A review of minibinder mutations against chemotaxis protein CheW

A phenylalanine on a helix of CheW, from Acidobacteriota, marks this site: the first helix of a 70-residue minibinder gathers around its ring. The rest of the site includes valine-rich strands and arginine-bearing loops. All structures and binding effects here are computed, not measured, and may be mistaken.

Target sequence: MDAEPEAPPAPAPAPENAAVDLLAFADLVAAGQARRGAEEAEEERTYVAFRLDREEFGLPVESVREVLRVGEVTRVPQAPAHIRGVTNVRGSILPVVEIRTRIGLSPLDPGPSARIVVLEVGERALGLLVDRVTRVAKLRVSEIEPPPAEVVTARTDYVVGVAKRPEGLLILLDPGKTLVVKA

Starting binder and first lead: GPTTKELIFELRVKYHEALIALDYEFNGDDKPLTEEQDAEFDKRYNEIYEIYKAMNKILMDRLAEEEYNQ

The two are predicted to dock like this:
Amino acid sequence: MDAEPEAPPAPAPAPENAAVDLLAFADLVAAGQARRGAEEAEEERTYVAFRLDREEFGLPVESVREVLRVGEVTRVPQAPAHIRGVTNVRGSILPVVEIRTRIGLSPLDPGPSARIVVLEVGERALGLLVDRVTRVAKLRVSEIEPPPAEVVTARTDYVVGVAKRPEGLLILLDPGKTLVVKA
Amino acid sequence: GPTTKELIFELRVKYHEALIALDYEFNGDDKPLTEEQDAEFDKRYNEIYEIYKAMNKILMDRLAEEEYNQ
């Protein structure tokens, strides 16, 4: 029997608190009392973080339209490389990208935690099939470093930064270059 | 106070935080859901989405009005 490493604990905020926070924010907006993080004196960037295999990646929150459960993905004959197929999102057709293979990993066999991250820049949208969406990460700009030269290759031109986290590196992706599906 | 664009941004942050928290409640251990759990997950997922959708429409309409009146 293979001894597999135990998955790290998944310390998540209580779901009722997060939904209550959303409702409270909505109420404050309606009352004209909402504040952006009060006393914001430092430039921050916010990312939706997700996992591919053992690595964690981030896309700017403003580029992530939504996160979907994995539904049926229909193959499209002669589609570009790394297009897994299309899926139906509320009556609209969304291309689904197998991003694991773009970064040199084996294709995902989706488990219960697999998600489709809907990446949208301007009028272009793609779904990214990911192993799990892990958190919203708020980073100060000073915490973001350029990618090491060893990481920057022709196959990784969509990597624009890295940030050190207690759980490991967060690899930051350029939304526009991530939308470009190439062989 | 915050601009309408800043409120739209914060709304999206809170939306994703709510979905991720729900996801950990139901799928944190990677076990398949029972049919009953799956239905409850879908119900709560859709409730969060509907809050987001309604507020996003209000804020987007406000933004459009502000830009028209410039």
């Amino acid at each position: 029997m293979d001894a597999e490493p135990e998955a790290p604990p998944a310390p998540a905020p209580a779901p009722e608190n997060a939904a209550v926070d959303l409702l409270a924010f909505a109420d404050l907006v309606a009352a004209g009392q909402a504040r952006r993080g009060a006393e914001e004196a430092e430039e921050e960037r916010t990312y939706v973080a997700f996992r591919l295999d053992r690595e964690e990646f981030g896309l700017p929150v403003e580029s992530v339209r939504e996160v979907l459960r994995v539904g049926e993905v229909t193959r499209v004959p002669q589609a570009p490389a790394h297009i897994r197929g299309v899926t139906n999102v509320r009556g609209s057709i969304l291309p689904v990208v197998e991003i694991r293979t773009r970064i040199g990993l084996s294709p995902l066999d989706p488990g219960p935690s697999a998600r489709i991250v809907v990446l949208e820049v301007g009028e272009r949208a793609l779904g990214l099939l990911v192993d799990r969406v892990t958190r919203v990460a708020k980073l100060r700009v000073s915490e973001i470093e350029p990618p090491p030269a060893e990481v920057v290759t022709a196959r990784t031109d969509y990597v624009v930064g890295v940030a050190k986290r207690p759980e490991g590196l967060l690899i930051l992706l350029d939304p526009g270059k991530t939308l470009v599906v190439k062989a | 106070g915050p601009t309408t664009k800043e409120l739209i941004f914060e709304l999206r942050v809170k939306y994703h935080e709510a979905l991720i928290a729900l996801d950990y409640e139901f799928n944190g251990d990677d076990k398949p859901l029972t049919e009953e759990q799956d239905a409850e997950f879908d119900k709560r997922y859709n409730e969060i989405y509907e809050i987001y959708k309604a507020m996003n429409k209000i804020l987007m309409d406000r933004l459009a009005e502000e830009e028209y009146n410039q």

1. The first candidate changes binder aspartate 38 to glutamine, in helix 2, where the acid forms a salt bridge with target Arg69. The modelled interaction gets weaker, and the mutation is dropped. Glutamine still hydrogen-bonds to that arginine, which suggests that the charge itself matters.

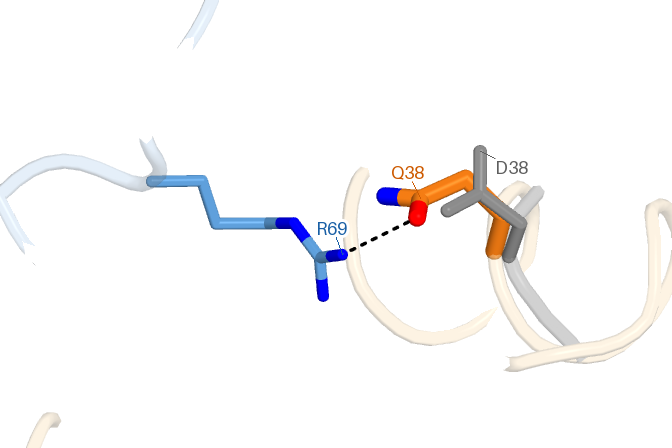
Aspartate 38 to glutamine beside target Arg69, with the old side chain gray, the new one orange and the target blue. Throughout, dashed lines are the polar contacts of just the one model drawn; the text follows the consensus of the predictions, so the two can differ.

2. Binder arginine 12 to tyrosine is paired with tyrosine 45 to asparagine. The arginine, in helix 1, touches target Val61 and hydrogen-bonds to the backbone of target Glu62; the tyrosine, in helix 2, bonds to the backbone of target Val67. The calculation strongly disfavors the pair. The binder cannot be placed reliably, perhaps because both helices lose a backbone anchor.

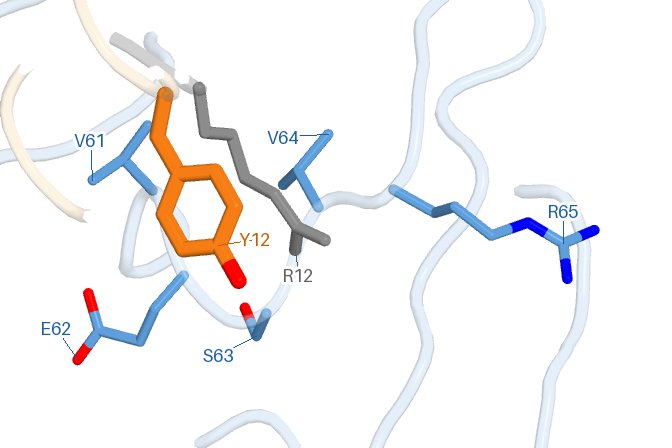
Arginine 12 to tyrosine, with target Val61 through Arg65.

3. Helix 1 takes glutamate 6 to tyrosine, valine 13 to asparagine, lysine 14 to arginine and isoleucine 20 to methionine. On the target, the glutamate pairs with Arg36, the valine meets Val61, the lysine lies against Leu22 and Phe25, and the isoleucine covers Val133 through Arg135. This candidate is far inferior by the score and has no dependable binding geometry. Polar asparagine in a hydrophobic contact is one possible cause, but no mutation is isolated.

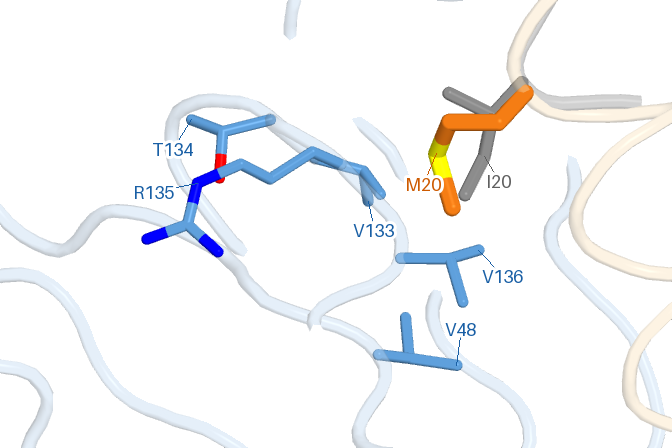
Isoleucine 20 to methionine, with target Val48 and Val133 through Val136.

4. Isoleucine 51 to lysine alters a helix 2 residue resting on target Leu22 and Leu23. The modelled interaction is essentially unchanged, so isoleucine stays. Lysine touches target Leu23 and Ala26, and its flexible hydrocarbon stem probably substitutes for the original packing.

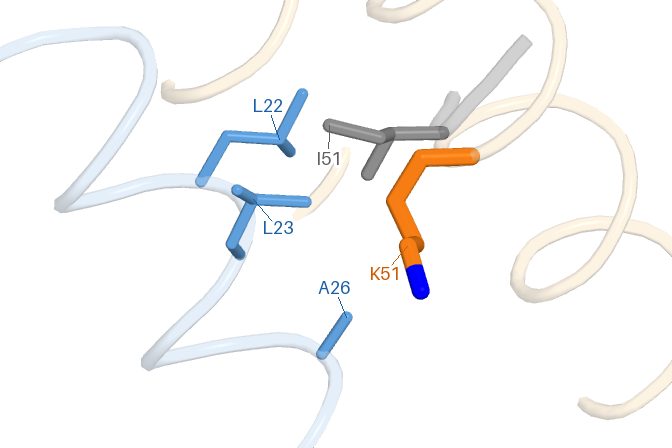
Isoleucine 51 to lysine, with target Leu22, Leu23 and Ala26.

5. Asparagine 27 to glutamine, in the binder's loop, comes with alanine 39 to lysine, in helix 2. The asparagine's backbone hydrogen-bonds to target Ser113 and Arg132, while the alanine has no lasting contact. The calculation shows no real preference, and neither is kept. Glutamine retains the bond to target Arg132 and reaches target Pro112, possibly offsetting losses that include binder Asp30's salt bridge. The lysine stays clear of the target.

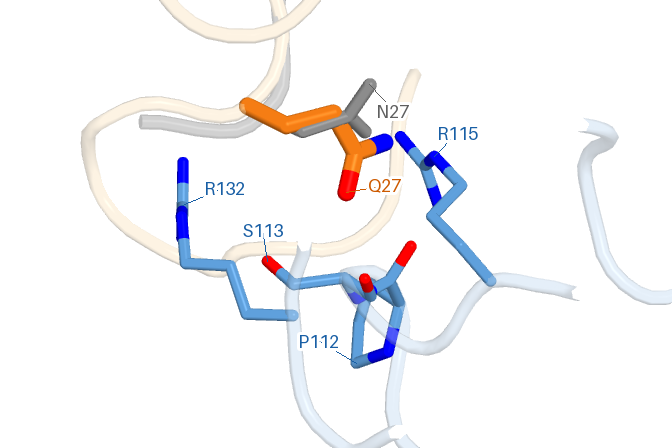
Asparagine 27 to glutamine, with target Pro112, Ser113, Arg115 and Arg132.

6. Arginine 44 to lysine replaces a helix 2 residue that only grazes target Pro15 and Glu16. The mutation is predicted to stabilize the complex, and this candidate becomes the current lead. Lysine makes no persistent contact, and some packing disappears elsewhere, including binder Ala21 against target Pro15. The contacts do not explain the gain.

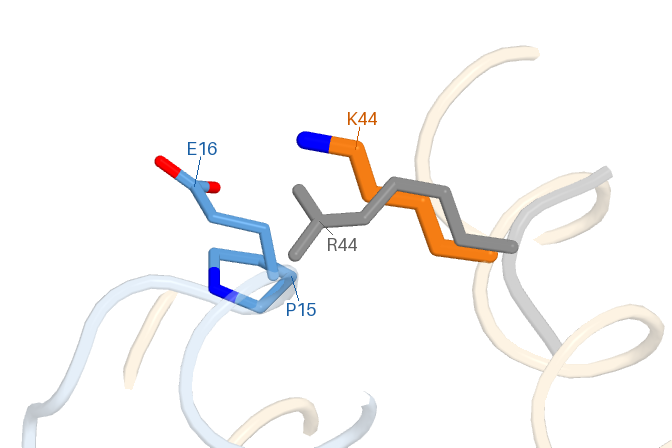
Arginine 44 to lysine, with target Pro15 and Glu16.

7. Isoleucine 51 to phenylalanine revisits the binder position over target Leu22 and Leu23. The modelled interaction gets much weaker. The ring keeps both contacts and adds target Ala26, while binder Tyr15 leaves target Glu66. Since flexible lysine is tolerated here, rigid bulk may be shifting how the helices sit.

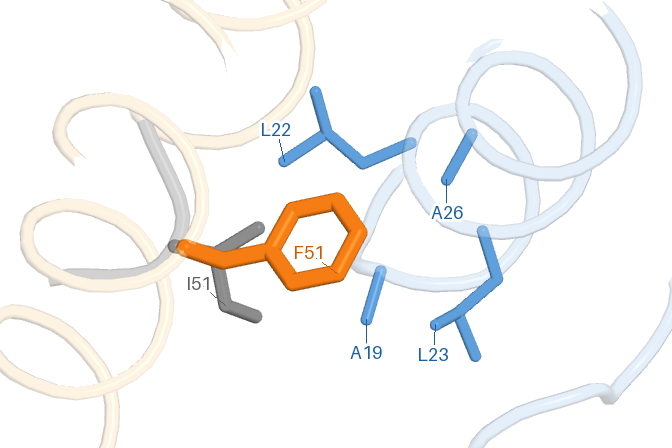
Isoleucine 51 to phenylalanine, with target Ala19, Leu22, Leu23 and Ala26.

8. Tyrosine 15 to phenylalanine removes the hydroxyl from a helix 1 ring lying against target Glu66. By the score it is level with the current lead, which stands. The ring holds the same contact, so the hydroxyl appears dispensable.

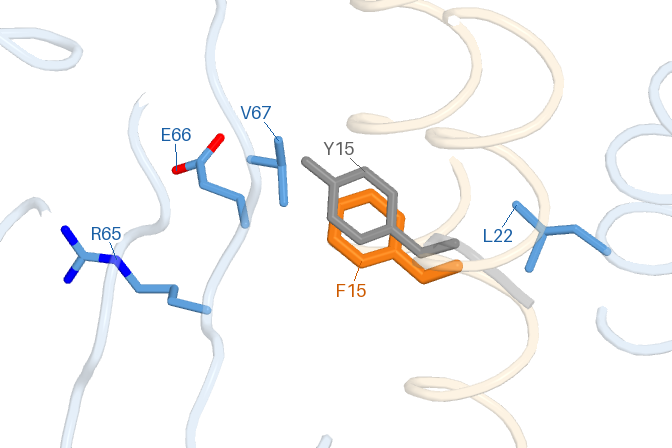
Tyrosine 15 to phenylalanine, with target Leu22 and Arg65 through Val67.

9. This candidate combines leucine 7 to valine, phenylalanine 9 to tryptophan, asparagine 27 to tryptophan and arginine 62 to tyrosine. On the target, the leucine touches Phe25, the phenylalanine meets Val61, the asparagine's backbone bonds to Ser113 and Arg132, and the arginine brushes Val29. The set is disfavored by the calculation. Binder Val7 keeps its contact and Trp27 spreads over target Arg69, Pro112 and Arg115, but binder Trp9 and Tyr62 hardly engage. Lost packing on target Val61 may contribute, though the effects cannot be separated.

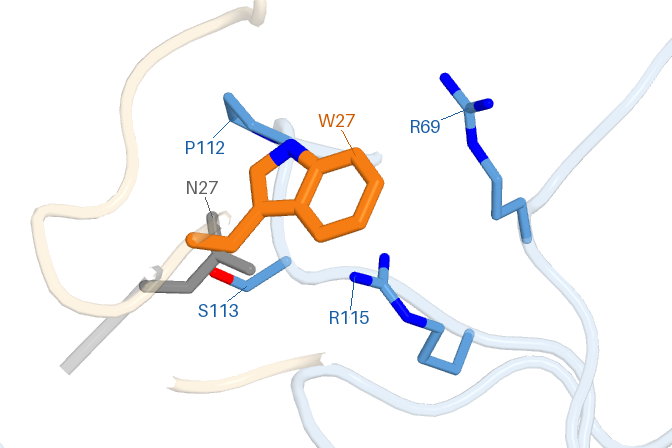
Asparagine 27 to tryptophan, with target Arg69, Pro112, Ser113 and Arg115.

10. Valine 13 to leucine lengthens a helix 1 side chain seated on target Val61. It is predicted to destabilize the complex. Leucine meets target Val136 instead, suggesting that the original spot suits a compact side chain.

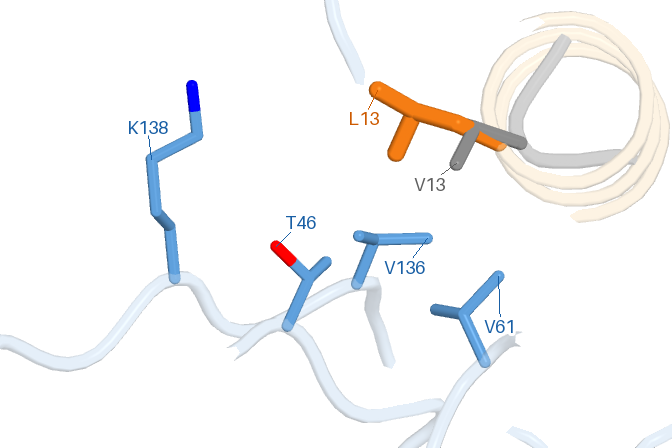
Valine 13 to leucine, with target Thr46, Val61, Val136 and Lys138.

11. Binder leucine 22 to alanine accompanies tyrosine 45 to leucine. The original leucine has no steady partner, while the tyrosine bonds to the backbone of target Val67 and leans on that residue and target Arg69. Predicted stability scarcely moves, and the pair is set aside. The alanine makes no lasting contact, and binder Leu45 keeps only target Arg69, so the backbone bond seems expendable when some packing remains.

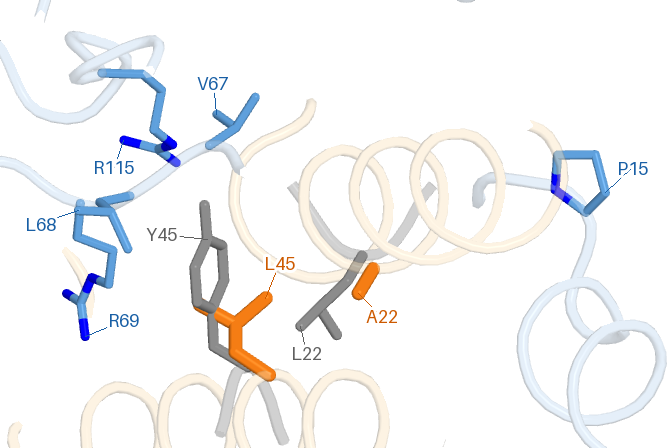
Tyrosine 45 to leucine and leucine 22 to alanine, with target Pro15, Val67 through Arg69, and Arg115.

12. The mutations are phenylalanine 9 to histidine, histidine 16 to leucine, phenylalanine 41 to tyrosine and tyrosine 49 to phenylalanine. In helix 1, Phe9 touches target Val61, and His16 sits among target Val48, Val64 and Glu66, bonding to the Val64 backbone. In helix 2, Phe41 meets target Arg69 and Arg115, and Tyr49 meets target Arg90. Superior by the score, this candidate becomes the current lead. Binder His9 hydrogen-bonds to target Glu62, and binder Leu16 nestles against target Val61, Val64 and Glu66, while binder Arg12 takes over the backbone bond. Binder Tyr41 and Phe49 rest on target Arg69 and Arg90, respectively. Leucine plausibly suits the valine patch, but the credit belongs to the whole set.

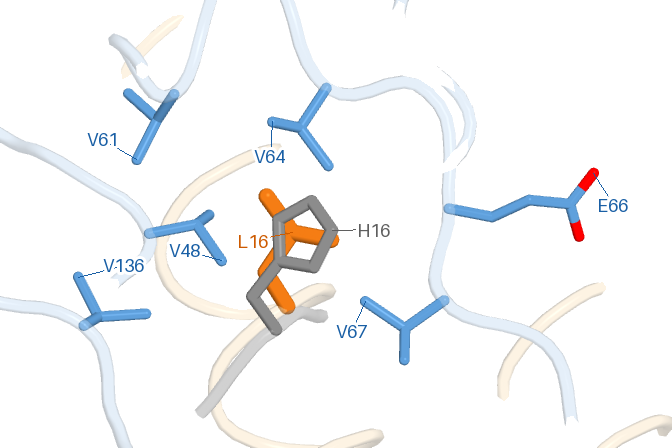
Histidine 16 to leucine, with target Val48, Val61, Val64 and Glu66.

13. Leucine 11 to phenylalanine, in helix 1, joins lysine 31 to arginine, in the loop. The leucine contacts target Phe25, and the lysine skims target Pro112. The modelled interaction holds about steady, and neither mutation is carried forward. The arginine remains peripheral, while the new ring spans target Leu22, Phe25 and Ala26. Binder Leu7 and Lys14 lose contacts on that helix, so packing is probably just redistributed.

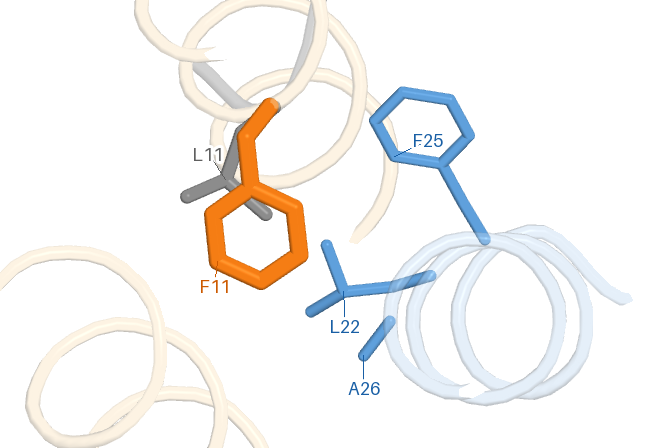
Leucine 11 to phenylalanine, with target Leu22, Phe25 and Ala26.

14. Tyrosine 15 to phenylalanine and asparagine 27 to glutamine now appear together. The binder's tyrosine lies against target Glu66, and its asparagine only brushes target Pro112, Ser113, Arg115 and Arg132. The calculation favors the pair, making this the current lead. Phenylalanine preserves the ring's contact, and glutamine settles on target Ser113. Each appeared earlier in a neutral candidate, so the benefit may depend on their pairing or on the intervening mutations.

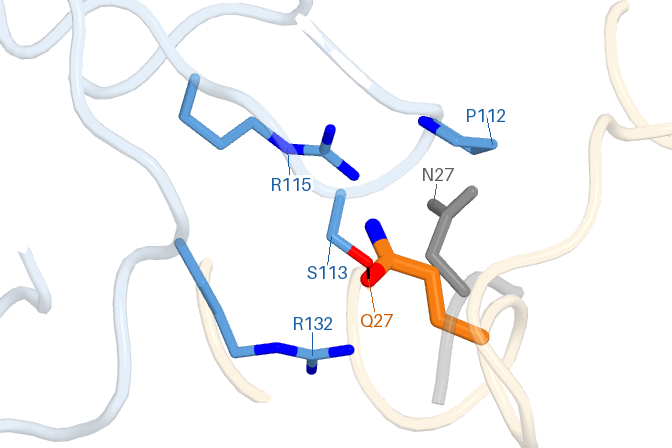
Asparagine 27 to glutamine, beside target Pro112, Ser113, Arg115 and Arg132.

15. The binder takes glutamate 10 to aspartate, glutamine 27 to alanine, proline 32 to phenylalanine and tyrosine 41 to asparagine. The old residues touch target Phe25, Ser113, Pro112 and Arg69, respectively. The result is inferior by the score. Binder Asp10 gains a salt bridge with target Arg36 but sits close to target Glu40. The new phenylalanine covers target Gly111 and Pro112, the asparagine hydrogen-bonds to target Arg69, and the alanine loses contact. Charge repulsion and a looser hold on target Ser113 may outweigh the additions.

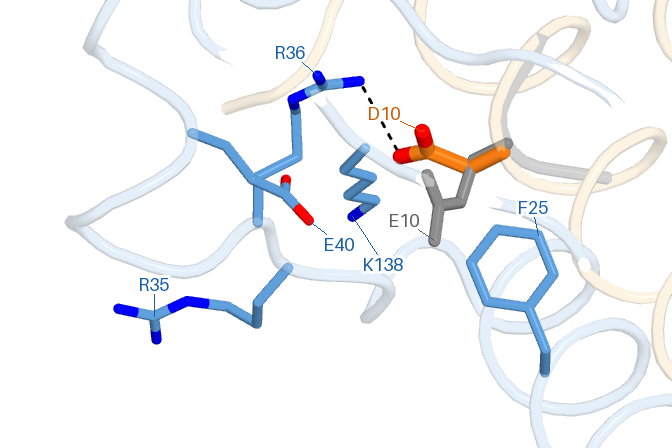
Glutamate 10 to aspartate, with target Phe25, Arg35, Arg36, Glu40 and Lys138.

Candidate 14 is the best overall and is far superior to the start by the score. It carries His9, Phe15, Leu16, Gln27, Tyr41, Lys44 and Phe49.

Final binder: GPTTKELIHELRVKFLEALIALDYEFQGDDKPLTEEQDAEYDKKYNEIFEIYKAMNKILMDRLAEEEYNQ

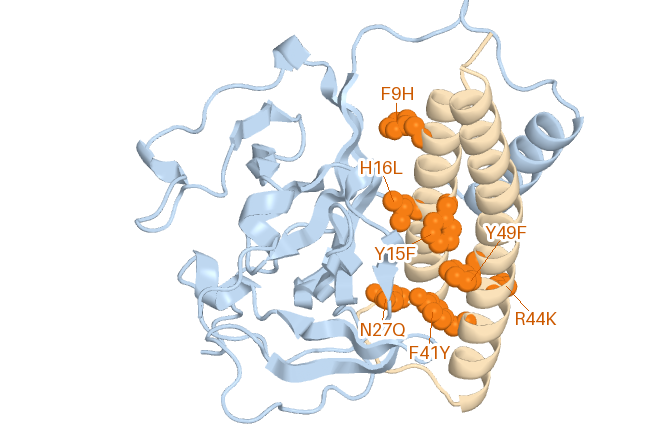
The final complex, with the target pale blue, the binder pale orange and side chains that differ from the start as orange spheres.

The predictions favor a binder that covers CheW's hydrophobic patches with moderately sized side chains. Binder Leu7, Glu10, Leu11 and Lys14 surround target Phe25, while binder Ile51, Met55 and Leu59 follow the same target helix. Compact Val13 and aliphatic Leu16 on the binder cover the area around target Val61, and binder Ile20 lies on the strand at target Val133.

Around this core, the favored design places acids at binder positions 38 and 42 against target Arg69, and at 23 against target Arg115. Rings at binder positions 15, 41 and 49 rest on charged target side chains, and binder Gln27 and Asp30 hold target Ser113. Binder Arg12 and Tyr45 bond to the target backbone, although leucine is tolerated at 45.

The calculations argue against neutralizing binder position 38, enlarging 13 to leucine or putting phenylalanine at 51. With less certainty about the cause, they also disfavor replacing both backbone anchors together or bringing an acid close to target Glu40. Extra contacts alone do not reliably strengthen predicted binding.